The binder in this tutorial covers a patch of β-strands and neighboring loops on an allene oxide cyclase barrel-like domain-containing protein from Actinomycetes. The strands offer several hydrophobic side chains, while the loops mix prolines with polar and charged groups.

Target sequence: MRKRVIWAVALATASASLVTPAAAAQRGHDHHTCHVSNAADPNRGDCFVEFGVQFAQVKKLNLGGPPGPSLGDEMILSLDVFQNGRQVGVGDGTFTTTRVTGSGPNAVVESQGIFTLRLRDGQLSIQFIQLRDNEQILPVAVTGGSGVFRGAGGDGTITKGNNSGVVRLHLQFA

The starting design, a helical minibinder of 80 residues: MTDEDRAALAAFQQDYAEAKPENKKNLIMYYMGWGGLANLRDDPDYPTYEALYDLAMRDPDAITDEQLARLFEAYVRSQR

Folding the sequences together gives this model.
């Protein structure tokens, strides 16, 4: 119940930002929402999608020995994925520490992030670098898809919440 | 808590005390992770942990060493 309340707020925000479609023939810029269940969309070549995500499990691993940042440290996570107040899938991901600059309280940690979202009719893969742990908006690449998302590329953002986030993707199909 | 956990908490508290406010938020996210409270969501004290986390992210100089230790100890239990 608590997850759904948090998700409803996040999805309501996402729905409000995506619910105002303009007719494609009336503007120089067309924004249209991807259908997660319909690969036959006649505008499949270029579309937008938004997911709310809520963290289900999180594990931090310190692989470098002493406390504090080290190369190879990992955050392993699983997600529940939502659209329009409903769970539409799950996700799995990792952050791996790939660069540490400085030491102690002033260390700057860069991480590579890899997320995969498993939806009813396909998957999407997302990859990025986080330049510091408190980076709140992460620019991401869409590195591929399967099922209804076969041939997917593009880019987007992840906006962090406390135990949640909003994934906004501009999908481009080959 | 194990001796390893106590050492990690001590390192975290020392780093936190010495860090500038912006770096304090990075330290919380590094040691516990983005979404680090997710594993605690069914703990009866979860509303308290969420409030402490929110305080630290809103005003990192206001949270005390005892409050940080409480968050860290709960997080360690959730990782077992």
């Amino acid at each position: 119940m608590r997850k759904r309340v948090i998700w409803a707020v996040a999805l309501a925000t996402a729905s409000a930002s995506l619910v105002t479609p303009a007719a494609a023939a009336q503007r120089g810029h067309d924004h249209h929402t991807c259908h997660v269940s319909n690969a036959a969309d006649p505008n499949r070549g270029d579309c937008f999608v938004e997911f709310g995500v809520q963290f289900a499990q999180v594990k931090k691993l310190n692989l470098g020995g002493p406390p504090g940042p080290s190369l190879g440290d990992e955050m392993i996570l699983s997600l529940d994925v939502f659209q329009n107040g409903r769970q539409v899938g799950v996700g799995d991901g990792t952050f791996t520490t790939t660069r540490v600059t400085g030491s102690g309280p002033n260390a700057v940690v860069e991480s590579q992030g890899i997320f995969t979202l498993r939806l009813r009719d396909g998957q999407l893969s997302i990859q990025f670098i986080q330049l510091r742990d408190n980076e709140q908006i992460l620019p991401v690449a869409v590195t591929g898809g399967s099922g209804v998302f076969r041939g997917a590329g593009g880019d987007g953002t992840i906006t962090k919440g406390n135990n949640s986030g909003v994934v906004r993707l501009h999908l481009q199909f080959a | 808590m194990t001796d390893e956990d106590r050492a990690a908490l001590a390192a975290f508290q020392q780093d936190y005390a010495e860090a500038k406010p912006e770096n304090k938020k990075n330290l919380i996210m590094y040691y516990m992770g983005w979404g680090g409270l997710a594993n605690l969501r069914d703990d009866p004290d979860y509303p308290t942990y969420e409030a402490l986390y929110d305080l630290a992210m809103r005003d990192p100089d206001a949270i005390t060493d005892e409050q940080l230790a409480r968050l860290f100890e709960a997080y360690v239990r959730s990782q077992r």

All structures and effects on binding described here are computed predictions, with no laboratory measurement behind them. Each variant makes two substitutions in the best binder so far, called the reference.

## Tyr30Trp and Gly35Ala

Binder Tyr30 lies against target Gly68, Pro69, Val109 and Asp133 and hydrogen-bonds to Asp73, while Gly35 pairs backbones with target Asn162. Consider Tyr30Trp with Gly35Ala. Does it raise, lower or preserve binding?

It lowers predicted binding. Trp30 loses target Asp73, Val109 and Asp133, and Ala35 trades its backbone bond for packing against target Phe55 and Val58. Either loss could be responsible.

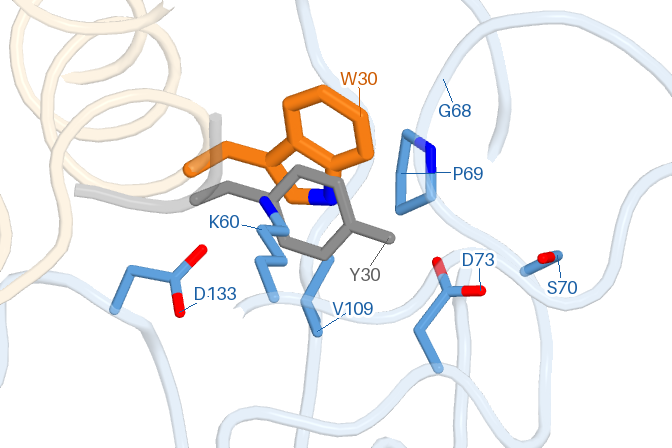
Tyr30Trp, with the old side chain gray, the new one orange, and target residues including Pro69, Asp73 and Asp133 blue. Only one of the repeated predictions is pictured each time, with dashes for its possible hydrogen bonds; the text goes by what most predictions agree on, which may be fewer bonds.

## Tyr30Arg and Phe72Trp

Binder Tyr30 touches two target aspartates, whereas Phe72, in helix 4, has no lasting target contact. Does Tyr30Arg with Phe72Trp weaken binding?

No, predicted binding strengthens greatly, and this variant becomes the reference. Arg30 forms a salt bridge with target Asp133 and bonds to the backbone of Ala107, while three more binder backbone groups engage target Lys60. Matching charges are a plausible cause, though Trp72, still off the interface, could help indirectly.

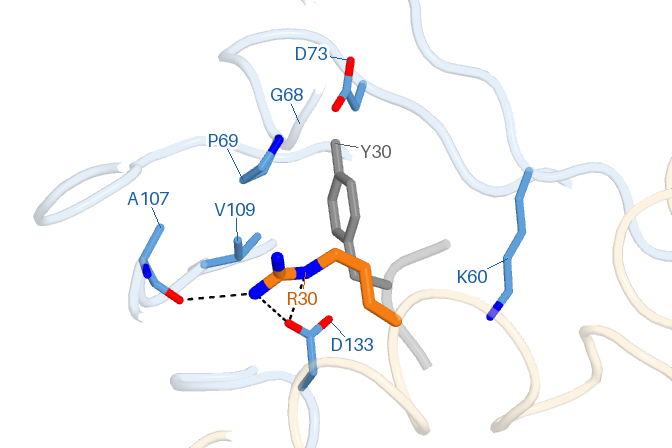
Tyr30Arg near target Lys60, Ala107 and Asp133.

## Arg30Thr and Arg41Asp

Binder Arg30 pairs with target Asp133, and Arg41, in a loop, bonds to the backbone of target Ala56. What does Arg30Thr with Arg41Asp do to binding?

It sharply weakens predicted binding. Thr30 keeps a hydrogen bond to target Asp133 but has no charge to offer, and Asp41 loses steady contact. Both losses probably matter.

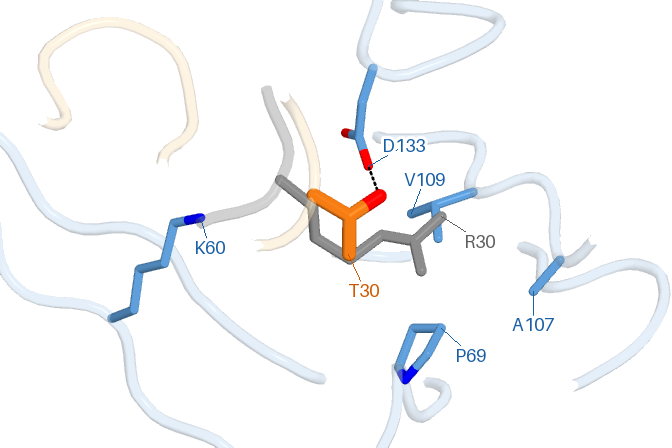
Arg30Thr near target Lys60, Ala107 and Asp133.

## Asn26Asp and Tyr53Leu

Binder Asn26, in helix 2, touches target Asp133 and bonds to the Asn134 backbone. Binder Tyr53, in helix 3, rests on target Asn162. Is Asn26Asp with Tyr53Leu predicted to strengthen or weaken binding?

It is predicted to strengthen it, and both substitutions join the reference. Asp26 adds a salt bridge to target Arg132 and a bond to the Asn134 side chain, while Leu53 still meets target Asn162. The new polar contacts may help, but so may the smaller leucine.

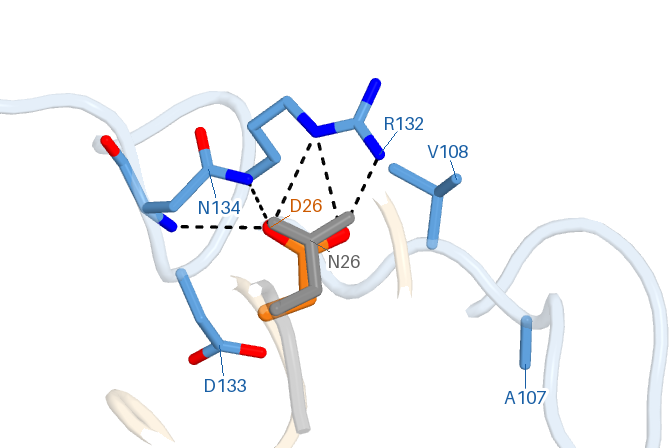
Asn26Asp beside target Arg132, Asp133 and Asn134.

## Asp15Trp and Asp26Val

Binder Asp15, in helix 1, touches target Pro105, and Asp26 holds target Arg132 and Asn134. Does the variant with Asp15Trp and Asp26Val lose affinity?

Yes, predicted affinity drops. Trp15 spreads over the target's Pro67 and Pro105 loops, but Val26 makes neither the salt bridge nor the hydrogen bonds. Broader packing apparently fails to make up for lost polar contacts.

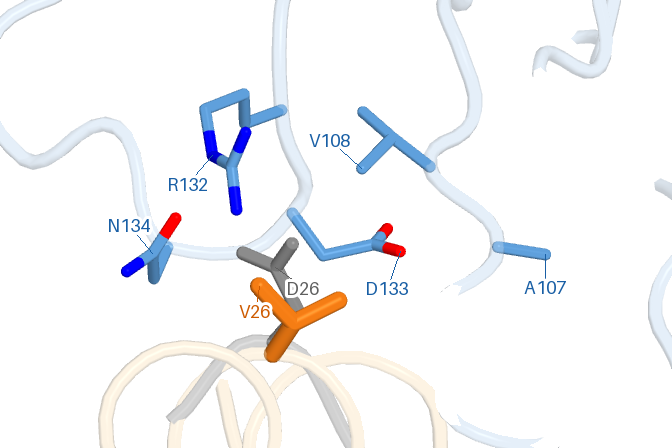
Asp26Val beside target Arg132, Asp133 and Asn134.

## Asp26Asn and Arg30Tyr

Binder Asp26 and Arg30 form salt bridges with target Arg132 and Asp133, respectively. If we restore the starting residues with Asp26Asn and Arg30Tyr, do we lose affinity?

Yes, computed affinity falls steeply. Asn26 still bonds to the same target loop, and Tyr30 bonds to target Asp73 and Thr97. Both salt bridges vanish, however, suggesting that neutral hydrogen bonds cannot replace the two together.

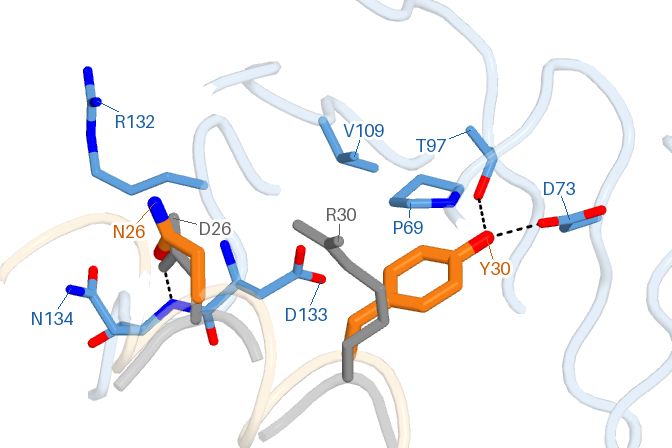
Arg30Tyr and Asp26Asn with target Asp73, Thr97, Arg132 and Asp133.

## Asp26Asn and Glu50Asp

Binder Asp26 pairs with target Arg132, while Glu50 only grazes target Asn162. Consider Asp26Asn with Glu50Asp. Does binding rise, fall or hold?

It is predicted to hold, so the reference stays. Asn26 loses the salt bridge but keeps its bond to the target's Asn134 backbone. Asp50 bonds to target Asn162 and pairs with Lys3. Either these gains compensate, or the charge at binder position 26 matters little.

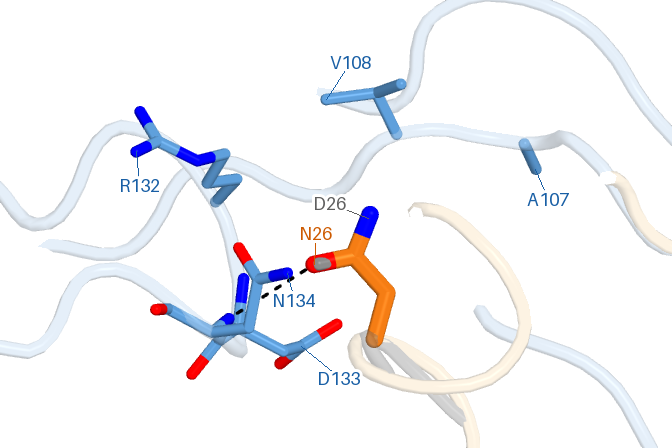
Asp26Asn beside target Arg132 and Asn134.

## Lys25Glu and Asp54Phe

Binder Lys25 leans on target Asn134, and Asp54 hydrogen-bonds to target Asn162. Does Lys25Glu with Asp54Phe weaken binding?

Yes, modelled binding is much weaker. Glu25 still touches target Asn134, but the ring of Phe54 cannot supply the hydrogen bond and scarcely reaches target Asn162. That loss is a likely cost, although the charge reversal may add to it.

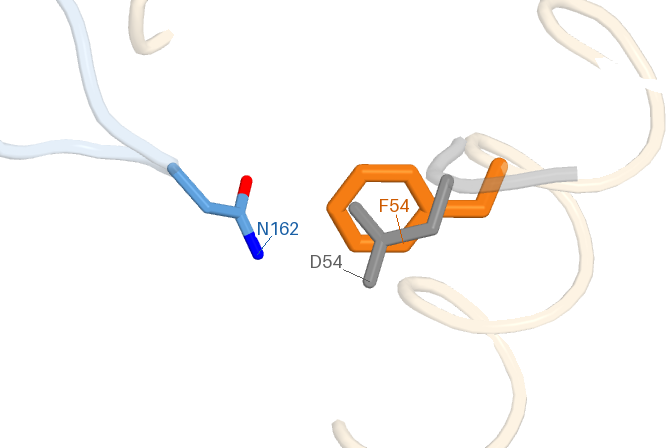
Asp54Phe beside target Asn162.

## Lys20Asn and Asp26Asn

Binder Lys20 bonds through its backbone to target Asn106, and Asp26 engages target Arg132 and Asn134. What does Lys20Asn with Asp26Asn do to binding?

Predicted binding holds steady, and neither substitution is kept. Asn20 adds a hydrogen bond to target Asn106. Asn26 releases target Arg132, but binder Glu22 takes over the salt bridge, which may cushion the change.

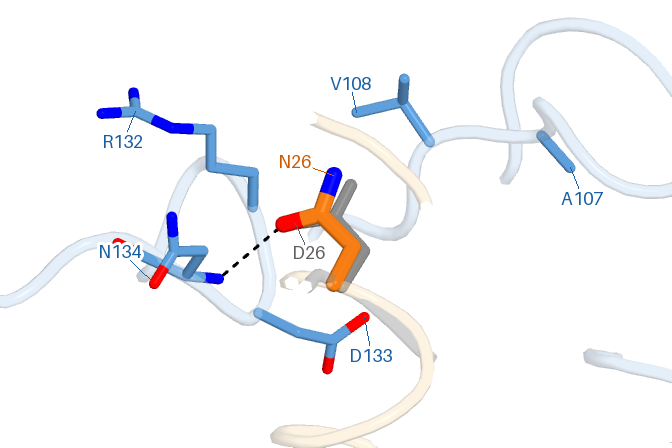
Asp26Asn with target Arg132, Asp133 and Asn134.

## Glu18Trp and Lys25Tyr

Binder Glu18 sits against target Pro105, and Lys25 against target Asn134. Is Glu18Trp with Lys25Tyr expected to strengthen or weaken binding?

It is expected to weaken it. Trp18 only brushes target Pro105 and Asn106, and Tyr25 retains the existing contact as nearby hydrogen bonds rearrange. The rings seem to add bulk without useful packing.

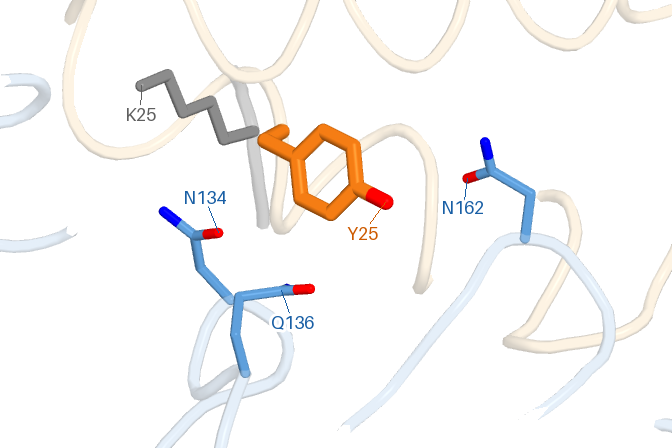
Lys25Tyr near target Asn134, Gln136 and Asn162.

## Arg30Trp and Leu53Tyr

Binder Arg30 links target Ala107 and Asp133, while Leu53 touches target Asn162. Does the variant with Arg30Trp and Leu53Tyr lose affinity?

Yes, the predicted loss is large. Tyr53 keeps its contact, but Trp30 lies against target Asn62, Gly68 and Pro69, giving up both of the arginine side chain's polar partners. As before, tryptophan appears poorly suited to this site.

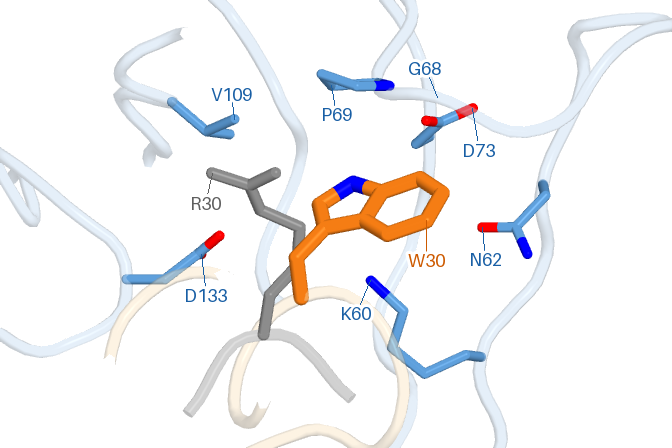
Arg30Trp among target Asn62, Gly68, Pro69 and Asp133.

## Asp26Tyr and Leu37Lys

Binder Asp26 fits against target Arg132, Asp133 and Asn134, and Leu37 hardly reaches target Asn163. If we make Asp26Tyr and Leu37Lys, do we lose affinity?

Yes, predicted affinity falls sharply. The binder cannot be placed reliably on the target, so there are no contacts to explain the result.

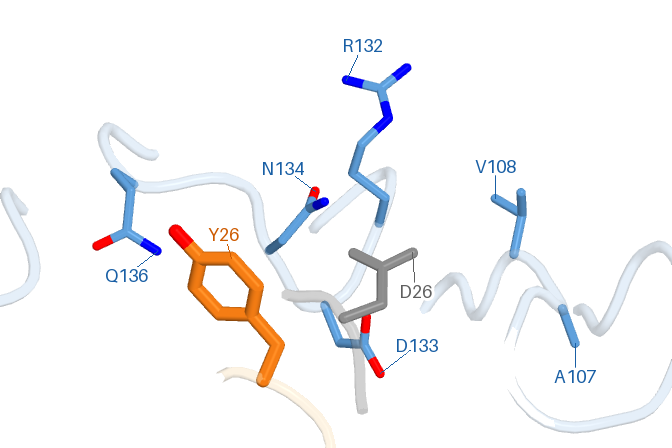
Asp26Tyr with target Arg132, Asp133 and Asn134.

## Ala38Arg and Glu50Arg

Binder Ala38 nestles against target Val58, while Glu50 skims target Asn162. Consider Ala38Arg with Glu50Arg. Does it raise, lower or preserve binding?

It greatly lowers modelled binding. Neither arginine makes more than a glancing contact, and the binder shifts on the target. A long, charged side chain may not fit the hydrophobic spot that alanine occupies.

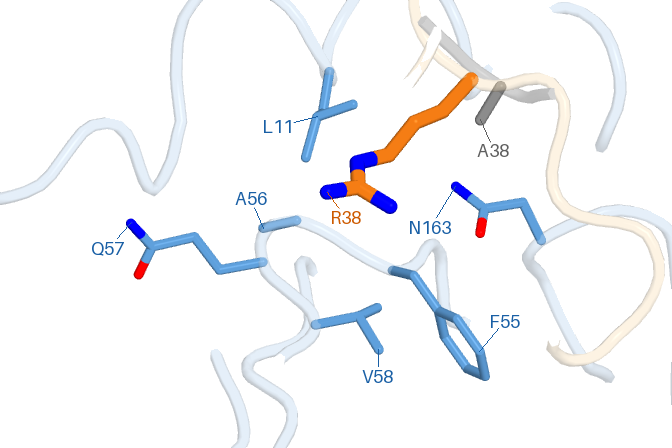
Ala38Arg near target Phe55, Val58 and Asn163, with the old binder overlaid on the new pose.

## Glu18Tyr and Glu50Pro

Binder Glu18 touches target Pro105, and Glu50 lies at the fringe of target Asn162. Does Glu18Tyr with Glu50Pro weaken binding?

No, predicted binding looks unaffected, and the reference stays. Both new residues make only faint contact. Proline often disrupts helices, yet it appears tolerated here, and neither glutamate seems essential.

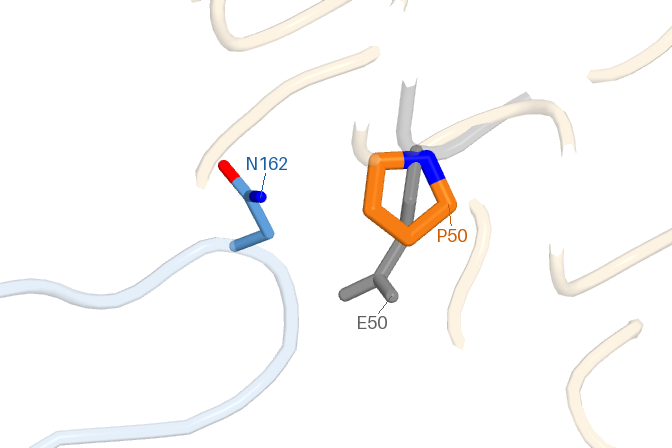
Glu50Pro near target Asn162.

## Trp34Ile and Leu53Ser

Binder Trp34 reaches from a loop to target Phe55, Met75, Phe95 and Lys160, while Leu53 rests on target Asn162. What does Trp34Ile with Leu53Ser do to binding?

It severely weakens computed binding. Ser53 gains a hydrogen bond to target Asn162, but Ile34 loses the whole hydrophobic cluster, and two backbone bonds to target Lys60 disappear. Leaving that patch uncovered is the likely cost.

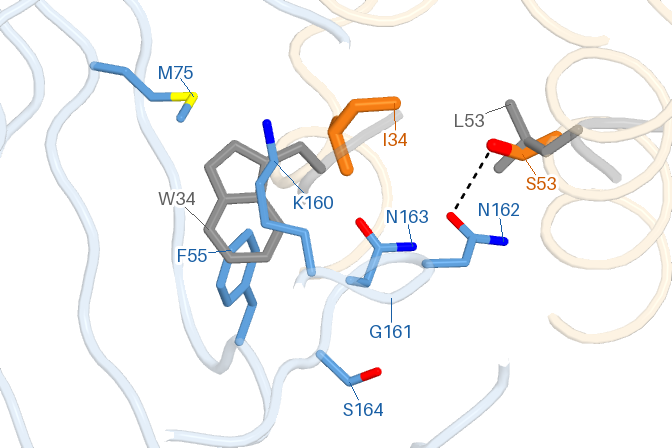
Trp34Ile and Leu53Ser with target Phe55, Met75, Lys160 and Asn162.

## Asp26Ala and Arg30Met

Binder Asp26 and Arg30 complement the charges of target Arg132 and Asp133. Is Asp26Ala with Arg30Met predicted to strengthen or weaken binding?

It is predicted to weaken it. Ala26 touches only target Asn134, and Met30 keeps target Pro69 and Val109 but loses Ala107 and Asp133. Methionine seems to imitate arginine's nonpolar stem without replacing its charged tip.

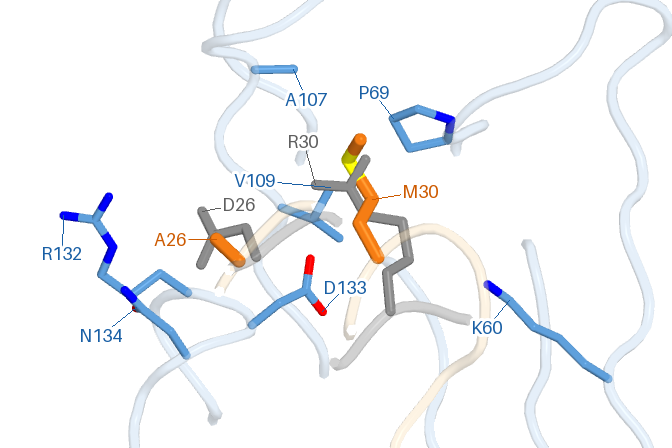
Arg30Met and Asp26Ala with target Pro69, Val109, Arg132 and Asp133.

## Trp34Pro and Gly36Ile

Binder Trp34 covers the target's hydrophobic cluster, while Gly36 lightly touches target Lys60 and Asn163. Does the variant with Trp34Pro and Gly36Ile lose affinity?

Yes, predicted affinity declines. Pro34 meets target Phe55, Val58 and Met75 but misses Phe95 and Lys160, and Ile36 finds no lasting partner. The smaller ring probably replaces only part of tryptophan's packing.

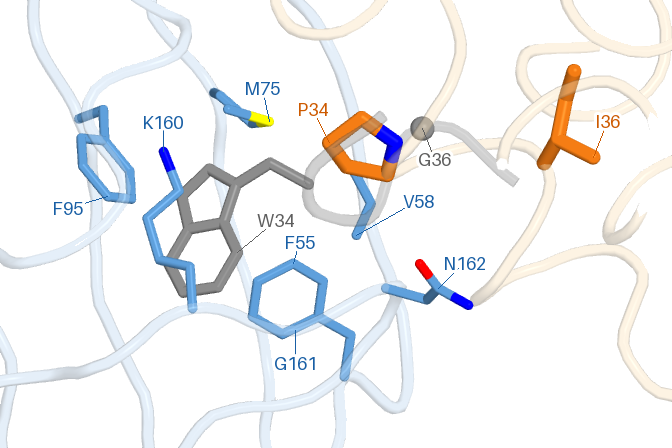
Trp34Pro and Gly36Ile with target Phe55, Val58, Met75 and Phe95.

## Lys25Ile and Asn39Pro

Binder Lys25 touches target Asn134, and Asn39 bonds to the backbone of target Val58. If we make Lys25Ile and Asn39Pro, do we lose affinity?

Yes, modelled affinity falls a long way. Ile25 keeps its contact, but Pro39 loses the hydrogen bond and only grazes target Ala56. Proline may also distort the binder loop, though losing the lysine could contribute.

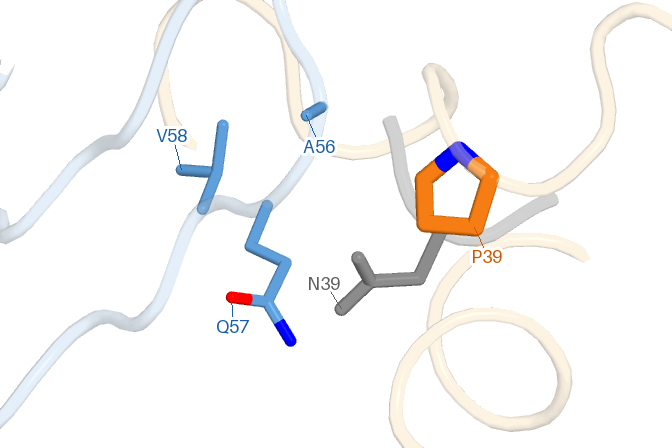
Asn39Pro beside target Ala56, Gln57 and Val58.

## What the predictions favor

The best design is the reference established by Asn26Asp and Tyr53Leu, which also carries Tyr30Arg and Phe72Trp. It is predicted to bind far better than the start, with a confidently modelled interface.

Final sequence: MTDEDRAALAAFQQDYAEAKPENKKDLIMRYMGWGGLANLRDDPDYPTYEALLDLAMRDPDAITDEQLARLWEAYVRSQR

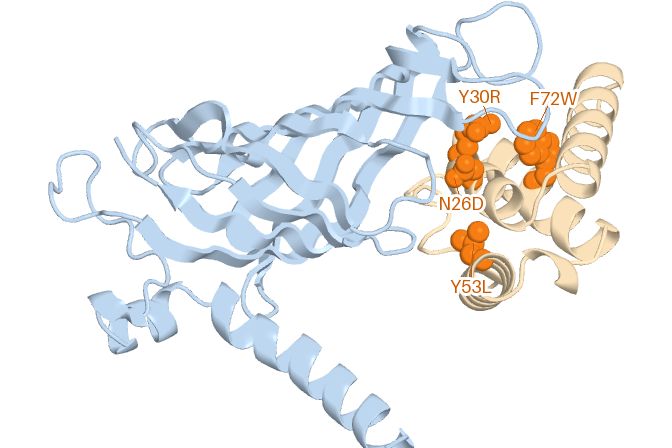
The final complex, with the target pale blue, the binder pale orange and the side chains that differ from the start as orange spheres.

Because substitutions come in pairs, preferences at single positions remain inferences. The clearest is for arginine at binder position 30, long enough to lie along target Pro69 and Val109 and charged to pair with Asp133. Every variant that replaces it fares worse. The predictions also favor a large aromatic residue at binder position 34, where tryptophan covers target Phe55, Met75 and Phe95.

At binder position 26, they favor a small hydrogen-bonding side chain facing target Asn134. Aspartate adds a salt bridge, but asparagine does about as well in the two variants where another salt bridge forms. Around these anchors, the favored binder keeps Ala38 small, retains Lys25 and the hydrogen bonds of Asn39, Arg41 and Asp54, and presents the backbone at the end of helix 2 to target Lys60.

Binder positions 18 and 50 tolerate some change. The predictions argue against removing the charge at 30, shrinking the side chain at 34, placing hydrophobic residues at 26 or 54, and putting arginine at 38 or proline at 39.